# Fitting a minibinder to a DjlA-type domain

A phenylalanine near the start of the target marks one end of a long site, where nonpolar helical surfaces run between acidic patches. The target is a co-chaperone DjlA N-terminal domain-containing protein from Escherichia coli, and the binder is a 76-residue minibinder that meets it mainly through two helices.

Target sequence: MRNQPALSAFTSEINAISATIIGQLDTNFKTGRRAALREIEDVKHDTREAEDVLDVAVAIAEADGEIEPEERKVLEEIAGVLGLRLENYL

Starting binder: QKRTLEEKLERARAKREELMEVAADLLEEVEEAAEENGDGGEEIRRVYRFIRYAFIIFRFLTAVALVEVKEDEDDN

Predicted structure:
């Protein structure tokens, strides 16, 4: 089992920082979508970090196989707020 | 191809497992680097920030799947 104490502390911190956005995505998708995209847009100022964020978004979307059309649309929105072209990261 | 709620939840579990594996590997790598280079607080902070975005993206992807299921069931 790898790094359970460090991962547990990390998970608590992630929940505290992101809980509002995640809760809105679960209860009012349009509001949560807007908040999530605004949060993701913050990374646009660091081009390397922005590329890394989009790479991980694609990896998460592909984790179970093909990217569904609805998931593809989410990836296009993320790429758009980052100023990147999704086709370059597929 | 129409997916049930149960199928979408199973796909979300696979995405979550991928995310947790990436996070654990990154945290392990940063802890090793900080040990060698002394106090690596800024690099650790960057890794936490990156993983925060990854969690938001994970929930965004899984939430859109749930909205699609609702729209398919509501034949207005």
């Amino acid at each position: 089992m790898r790094n359970q104490p460090a991962l547990s502390a990390f998970t608590s911190e992630i929940n505290a920082i992101s809980a509002t956005i995640i809760g809105q995505l679960d209860t009012n998708f349009k509001t949560g979508r807007r908040a999530a995209l605004r949060e993701i847009e913050d990374v646009k100022h660091d081009t390397r970090e922005a590329e890394d964020v989009l790479d991980v978004a694609v990896a998460i979307a592909e984790a179970d196989g093909e990217i569904e059309p609805e998931e593809r649309k989410v990836l296009e929105e993320i790429a758009g707020v980052l100023g990147l072209r999704l086709e370059n990261y597929l | 191809q129409k997916r049930t709620l149960e199928e979408k939840l199973e796909r979300a579990r696979a995405k979550r497992e991928e995310l947790m594996e990436v996070a654990a590997d990154l945290l392990e790598e940063v802890e090793e680097a900080a040990e060698e280079n002394g106090d690596g607080g800024e690099e650790i902070r960057r890794v936490y920030r990156f993983i925060r975005y990854a969690f938001i993206i994970f929930r965004f992807l899984t939430a859109v799947a749930l909205v699609e299921v609702k729209e398919d069931e509501d034949d207005n």

All structures and outcomes here are computed by a model, and none is measured. Each design changes the parent, the best binder so far. Residues belong to the binder unless marked as the target's.

## The helical core and its borders

How does design 1, E28M+I56L, fare?

Prediction: It ranks far below the parent, with no reliable pose. E28 has no lasting contact, whereas I56 nestles against target S18, I21, A36 and E39. Leucine's different branching may fit poorly, though neither change is isolated.

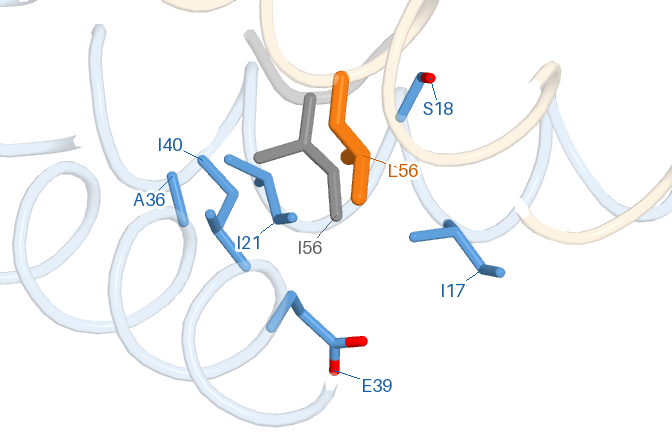
I56L near target S18, I21, A36 and E39, with the old side chain gray, the new orange and the target blue. In every panel, a dashed line is a polar contact in that particular model; some don't hold up in repeat predictions, and the text doesn't count them.

What does K15Q+F55H do in design 2?

Prediction: It scores far lower, and the model cannot settle on a complex. Glutamine gives up K15's salt bridges to target D64 and E71, while histidine makes the ring beside target I14 more polar.

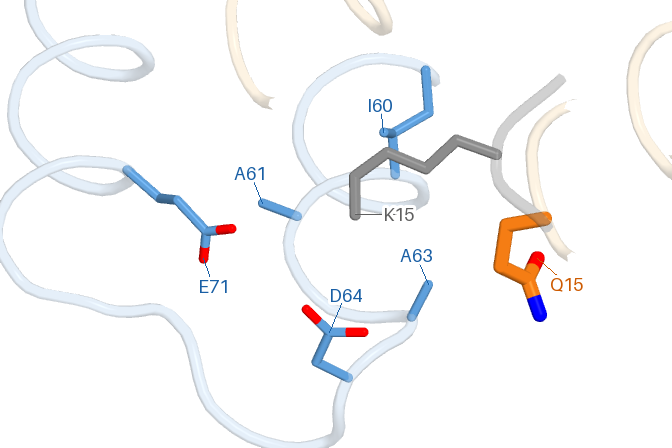
K15Q near target I60, A61, D64 and E71.

Where does design 3, M20F+Y53R+I57W, rank?

Prediction: Far lower, without a dependable pose. In the parent, M20 touches target L7, Y53 lies on target E39, I40, V43 and V53, and I57 meets target A57 and I78. Added charge and bulk may disrupt this largely nonpolar core.

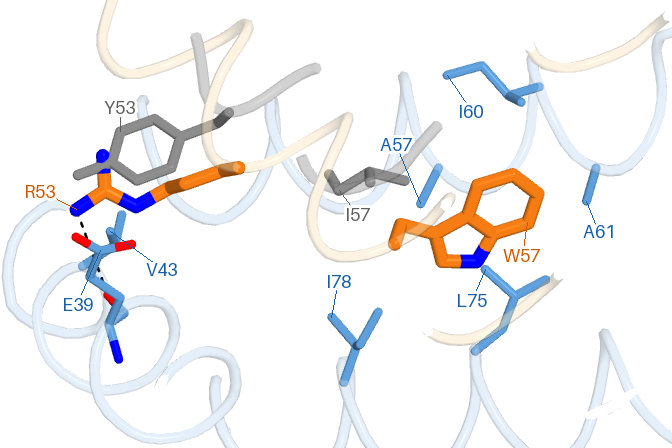
I57W and Y53R near target E39, V43, A57 and I78.

## The acidic loop

Does R11K+Y48N help or hurt design 4?

Prediction: It is expected to hurt. R11, in the first helix, forms salt bridges with target D64, E68 and E71 and hydrogen-bonds to the target's E66 backbone. Of these bonds, lysine keeps only the E68 bridge. N48 still touches target F10, but lacks tyrosine's broad ring.

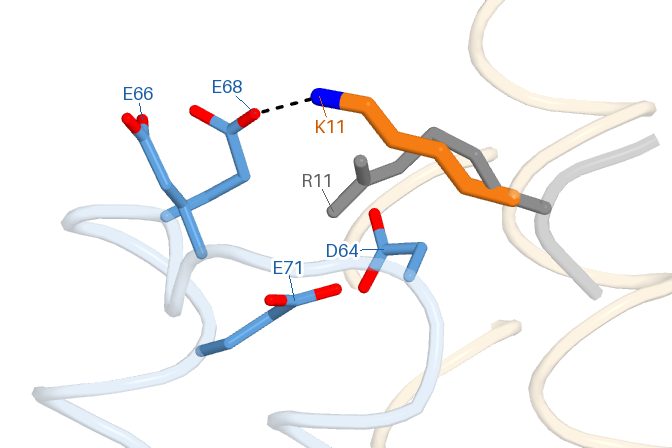
R11K near target D64, E66, E68 and E71.

How does design 5, R11Q+R49K, compare?

Prediction: It scores far below the parent, and its placement is uncertain. Glutamine removes the charge facing the acidic loop. Lysine could in principle keep R49's bridge to target E49, but the blame cannot be divided.

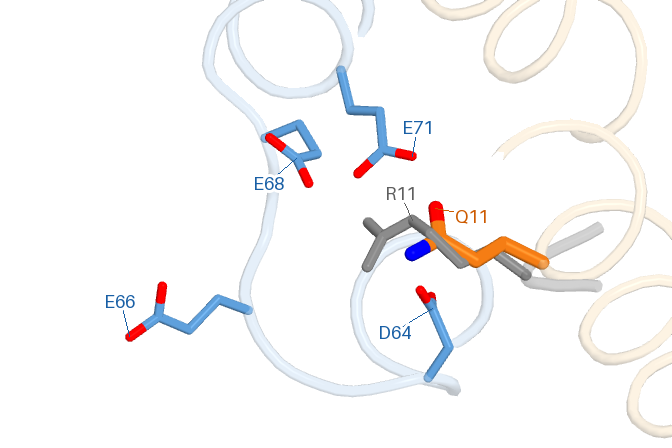
R11Q, laid onto the parent's pose, near target D64, E66, E68 and E71.

## The target's opening stretch

What follows from A23L+R52K+F55L in design 6?

Prediction: It ranks lower, with no trustworthy pose. A23 only grazes target F10. R52 and F55 both cover target I14, and R52 also contacts target I17 and pairs with target E39. Reshaping these neighbours together may loosen the packing.

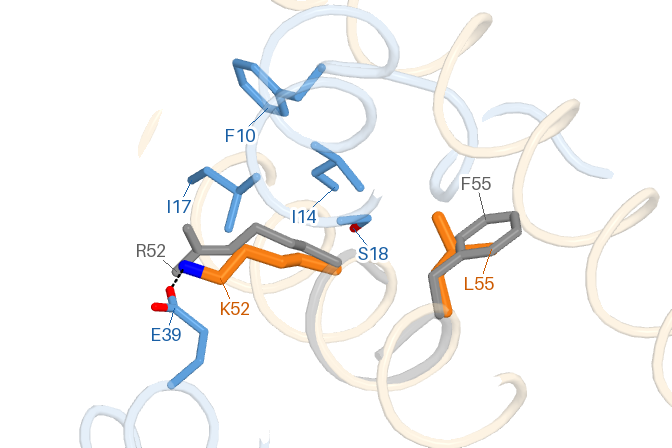
R52K and F55L near target F10, I14, I17 and E39.

How does Y48R+E68I affect design 7?

Prediction: It is expected to hurt greatly, and no clear complex emerges. Removing E68's charge beside target E70 should ease repulsion, so suspicion falls on the loss of Y48's ring against target F10.

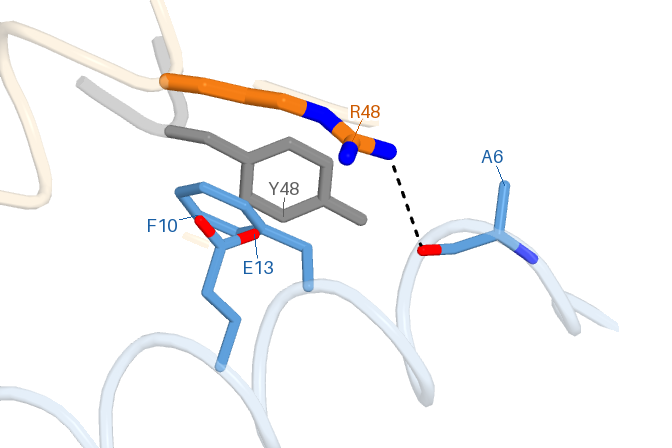
Y48R near target A6, F10 and E13.

Where does F55W+R59D leave design 8?

Prediction: Below the parent. W55 still rests on target I14. D59 keeps contact with target I22 and hydrogen-bonds to target S18, but loses R59's salt bridge to target D26. An acid probably suits that neighbourhood poorly.

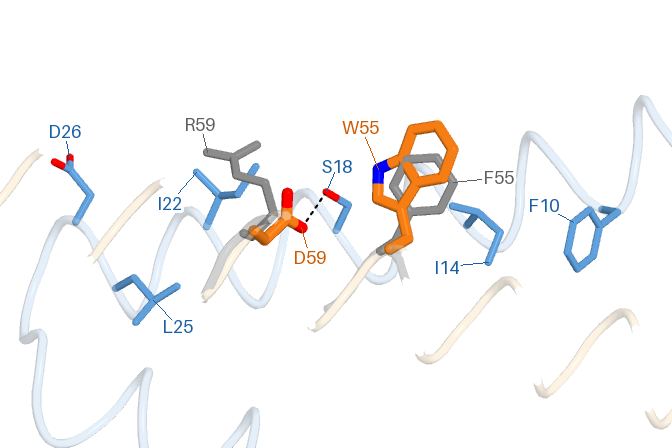
R59D and F55W near target I14, S18, I22 and D26.

What happens with Y48R+R59L+L61N in design 9?

Prediction: It scores lower, and the binder shifts. R48 only brushes target F10, and L59 touches target S18 in place of I22 and D26. N61 hydrogen-bonds to the target's E71 backbone but leaves target I60 and A61. That bond may be poor compensation for lost nonpolar packing.

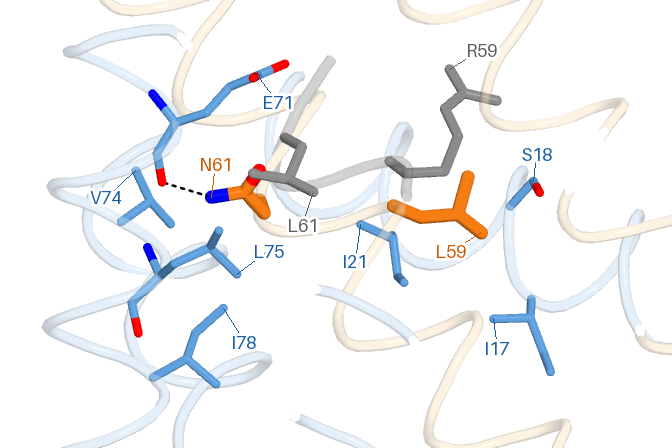
L61N and R59L near target S18, E71, V74 and L75.

## The polar flanks and the central helix

How does design 10, E18K+R52K, fare?

Prediction: It ranks higher and becomes the parent. E18 touches only target A63, while K18 also lies along target A59 and I60, and its positive charge plausibly suits this acidic target. K52 leaves target I17 but retains target I14 and the E39 bridge. Nearby, I44, R45 and Y48 gain contacts with target L7, F10 and T11, respectively. Neither change can claim sole credit.

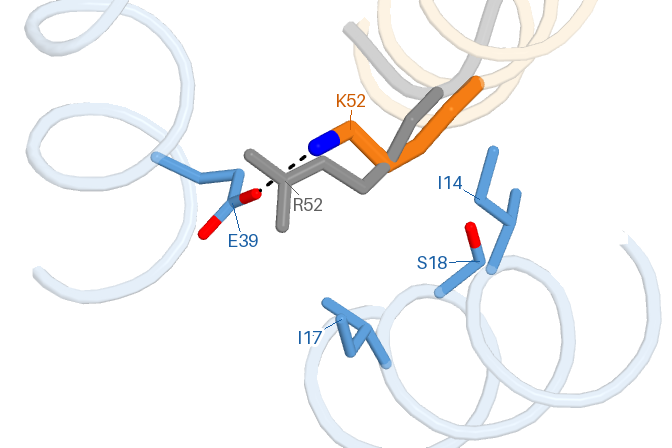
R52K near target I14, I17, S18 and E39.

What does R11H+K15Q+F55H do in design 11?

Prediction: It scores above the parent, and all three changes carry forward. Salt bridges give way to hydrogen bonds, from H11 to target D64 and E71, and from Q15 to target E71. Q15 retains the bond to the target's A61 backbone. H55 touches target I22, as F55 does in this parent.

K15Q+F55H ranks far lower in design 2, so its effect appears to depend on positions 11, 18 or 52. The contacts alone do not explain the gain.

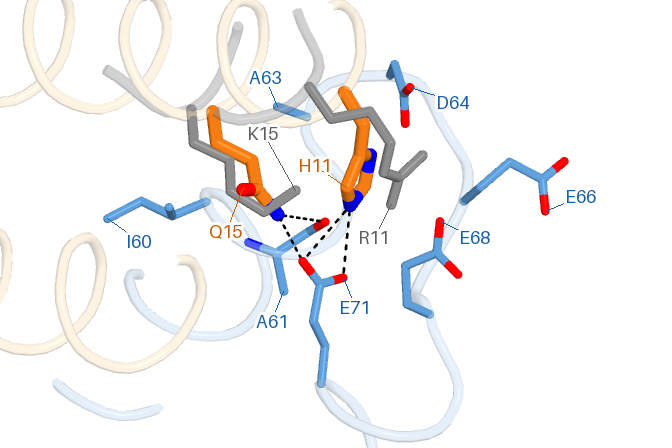
R11H and K15Q near target A61, D64, E68 and E71.

Does K52W+V64L help or hurt design 12?

Prediction: It is expected to hurt badly. W52 spreads over target I14, N15 and S18 but abandons the E39 salt bridge. L64 keeps target F29 and E70 yet loses V74. Both larger side chains may fit less well.

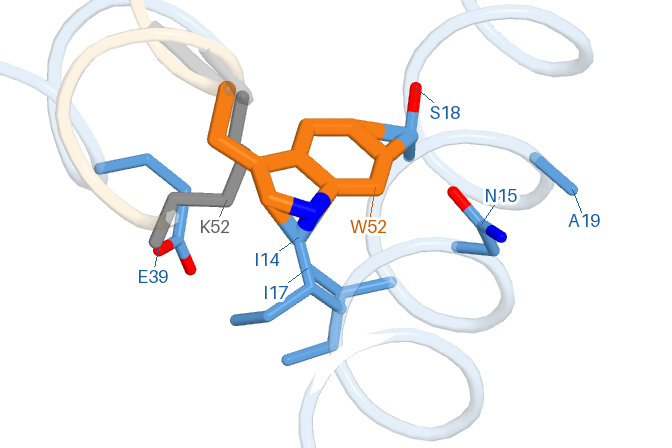
K52W near target I14, N15, S18 and E39.

Where does design 13, R59L+A63G, rank?

Prediction: Far lower, with the pose unresolved. Leucine cannot form the bridge to target D26. Glycine removes the methyl group lying against target L25 and F29, and may also destabilize the binder's second helix.

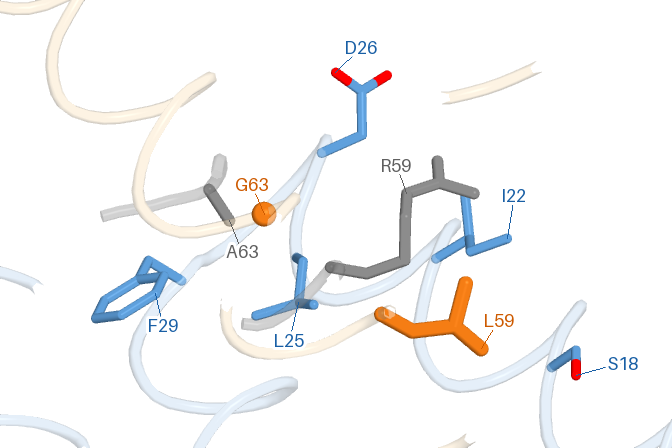
R59L and A63G near target I22, L25, D26 and F29.

How does L19F+F50L affect design 14?

Prediction: It ranks higher, making this the new parent. L19 hardly reaches target I60, whereas F19 rests against it. The smaller L50 preserves F50's contacts with target D52, V53 and V56. Moving bulk between the binder's helices may improve the fit, though the changes are only tested together.

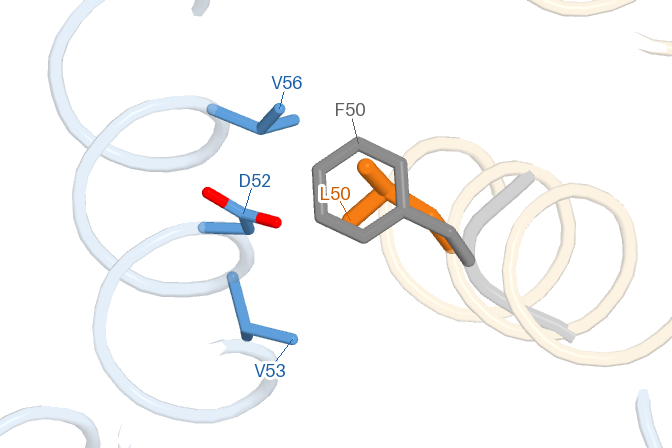
F50L near target D52, V53 and V56.

## Around the two phenylalanines

How does design 15, Y48K+I56V, compare?

Prediction: It scores below the parent. K48 keeps target F10 and gains a bridge to target E13, but loses Y48's contacts with target L7 and T11. The shorter V56 keeps target I21 and A36 but misses S18. Thinner packing may outweigh the new ion pair.

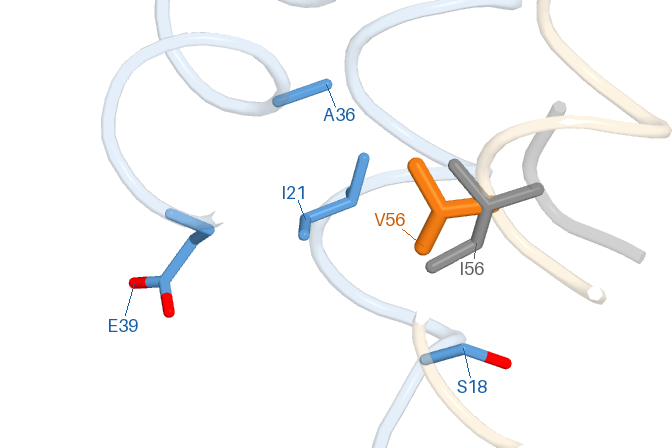
I56V near target S18, I21, A36 and E39.

What follows from Y48K+R59P+V67M in design 16?

Prediction: It ranks lower. K48 again loses target L7 and T11, while M67 touches target F29 as valine does. P59 stays on target I22 but drops the D26 bridge, and proline may strain the helix.

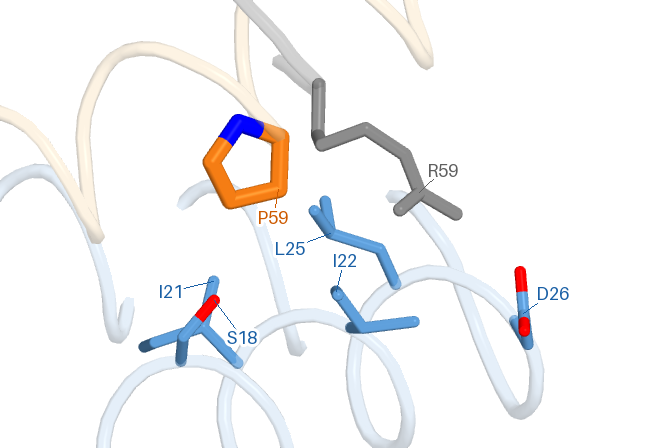
R59P near target S18, I22 and D26.

What does V22I+E35K do in design 17?

Prediction: It scores about level with the parent, which stays. I22 adds target I60 to valine's contact with target V56, to no evident benefit. Position 35 has no lasting target contact with either charge.

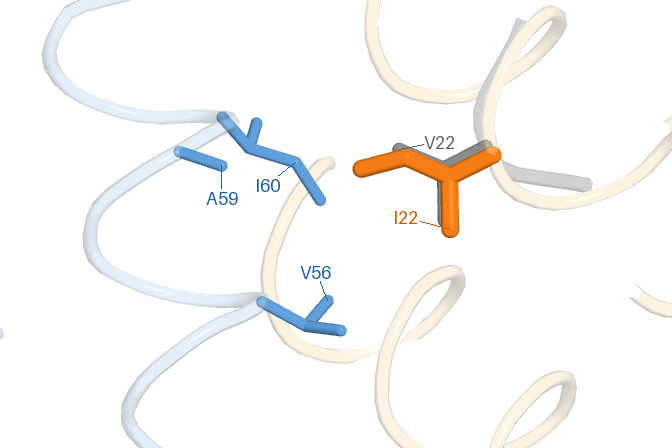
V22I near target V56, A59 and I60.

Where does R3N+R45Y+F60R leave design 18?

Prediction: Far below the parent, in a shifted pose. N3 loses the loop residue's bridges to target D64 and E68, and Y45 loses target F10. F60 fills a pocket of target L25, F29, R33, A36, L37 and V74, of which arginine keeps only R33 and V74. A positive charge probably suits this mostly nonpolar pocket poorly.

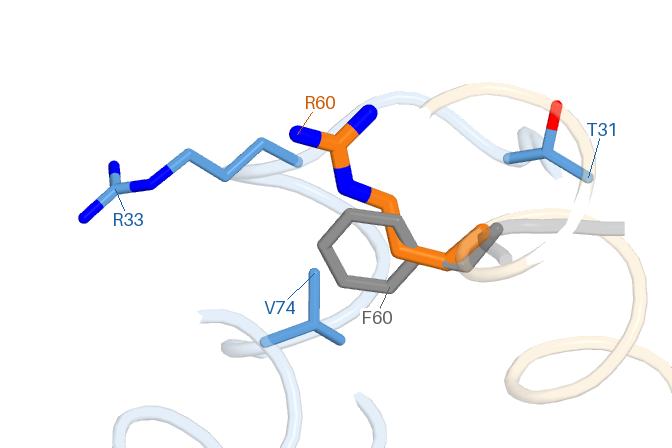
F60R near target T31, R33 and V74, with the old binder laid onto the new pose.

How does design 19, K8P+H11D+R46M, fare?

Prediction: It ranks far lower, with no credible pose. K8 only skims target E70, but proline could disrupt the first helix. D11 puts an acid where histidine bonds to target D64 and E71. M46 removes a like charge beside target R48, evidently without offsetting the damage.

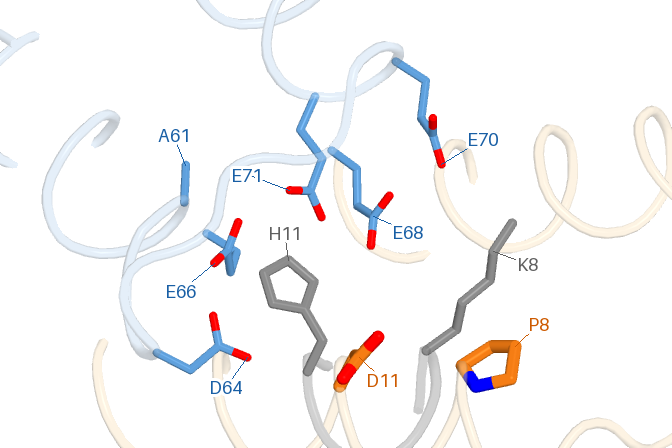
H11D and K8P, laid onto the parent's pose, near target D64, E70 and E71.

## What the target wants

The best binder is design 14, which carries R11H+K15Q+E18K+L19F+F50L+R52K+F55H. It ranks far above the start, with a confidently predicted interface.

Final binder: QKRTLEEKLEHARAQREKFMEVAADLLEEVEEAAEENGDGGEEIRRVYRLIKYAHIIFRFLTAVALVEVKEDEDDN

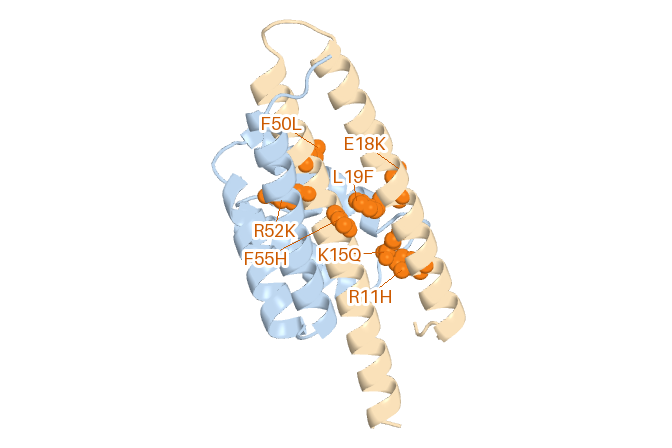
The final complex, with the target pale blue, the binder pale orange and side chains that differ from the start as orange spheres.

The predictions favor a closely fitted, largely nonpolar face on the second helix. Y48 covers target F10, and F60 fills the pocket beside target F29. L50, Y53, I56, I57 and L61 line the core, with small A63 and V64 at its end. From the first helix, K18 and F19 cover target I60.

Around this face, they favor positive side chains at 52 and 59, facing target E39 and D26. Near target D64 and E71, the hydrogen-bonding pair H11 and Q15 does well alongside K18, K52 and H55.

They disfavor charges in the core, acids facing acidic patches, proline or glycine within the helices, and loss of the ring at 48. Because every design combines changes, these preferences for individual positions remain inferences.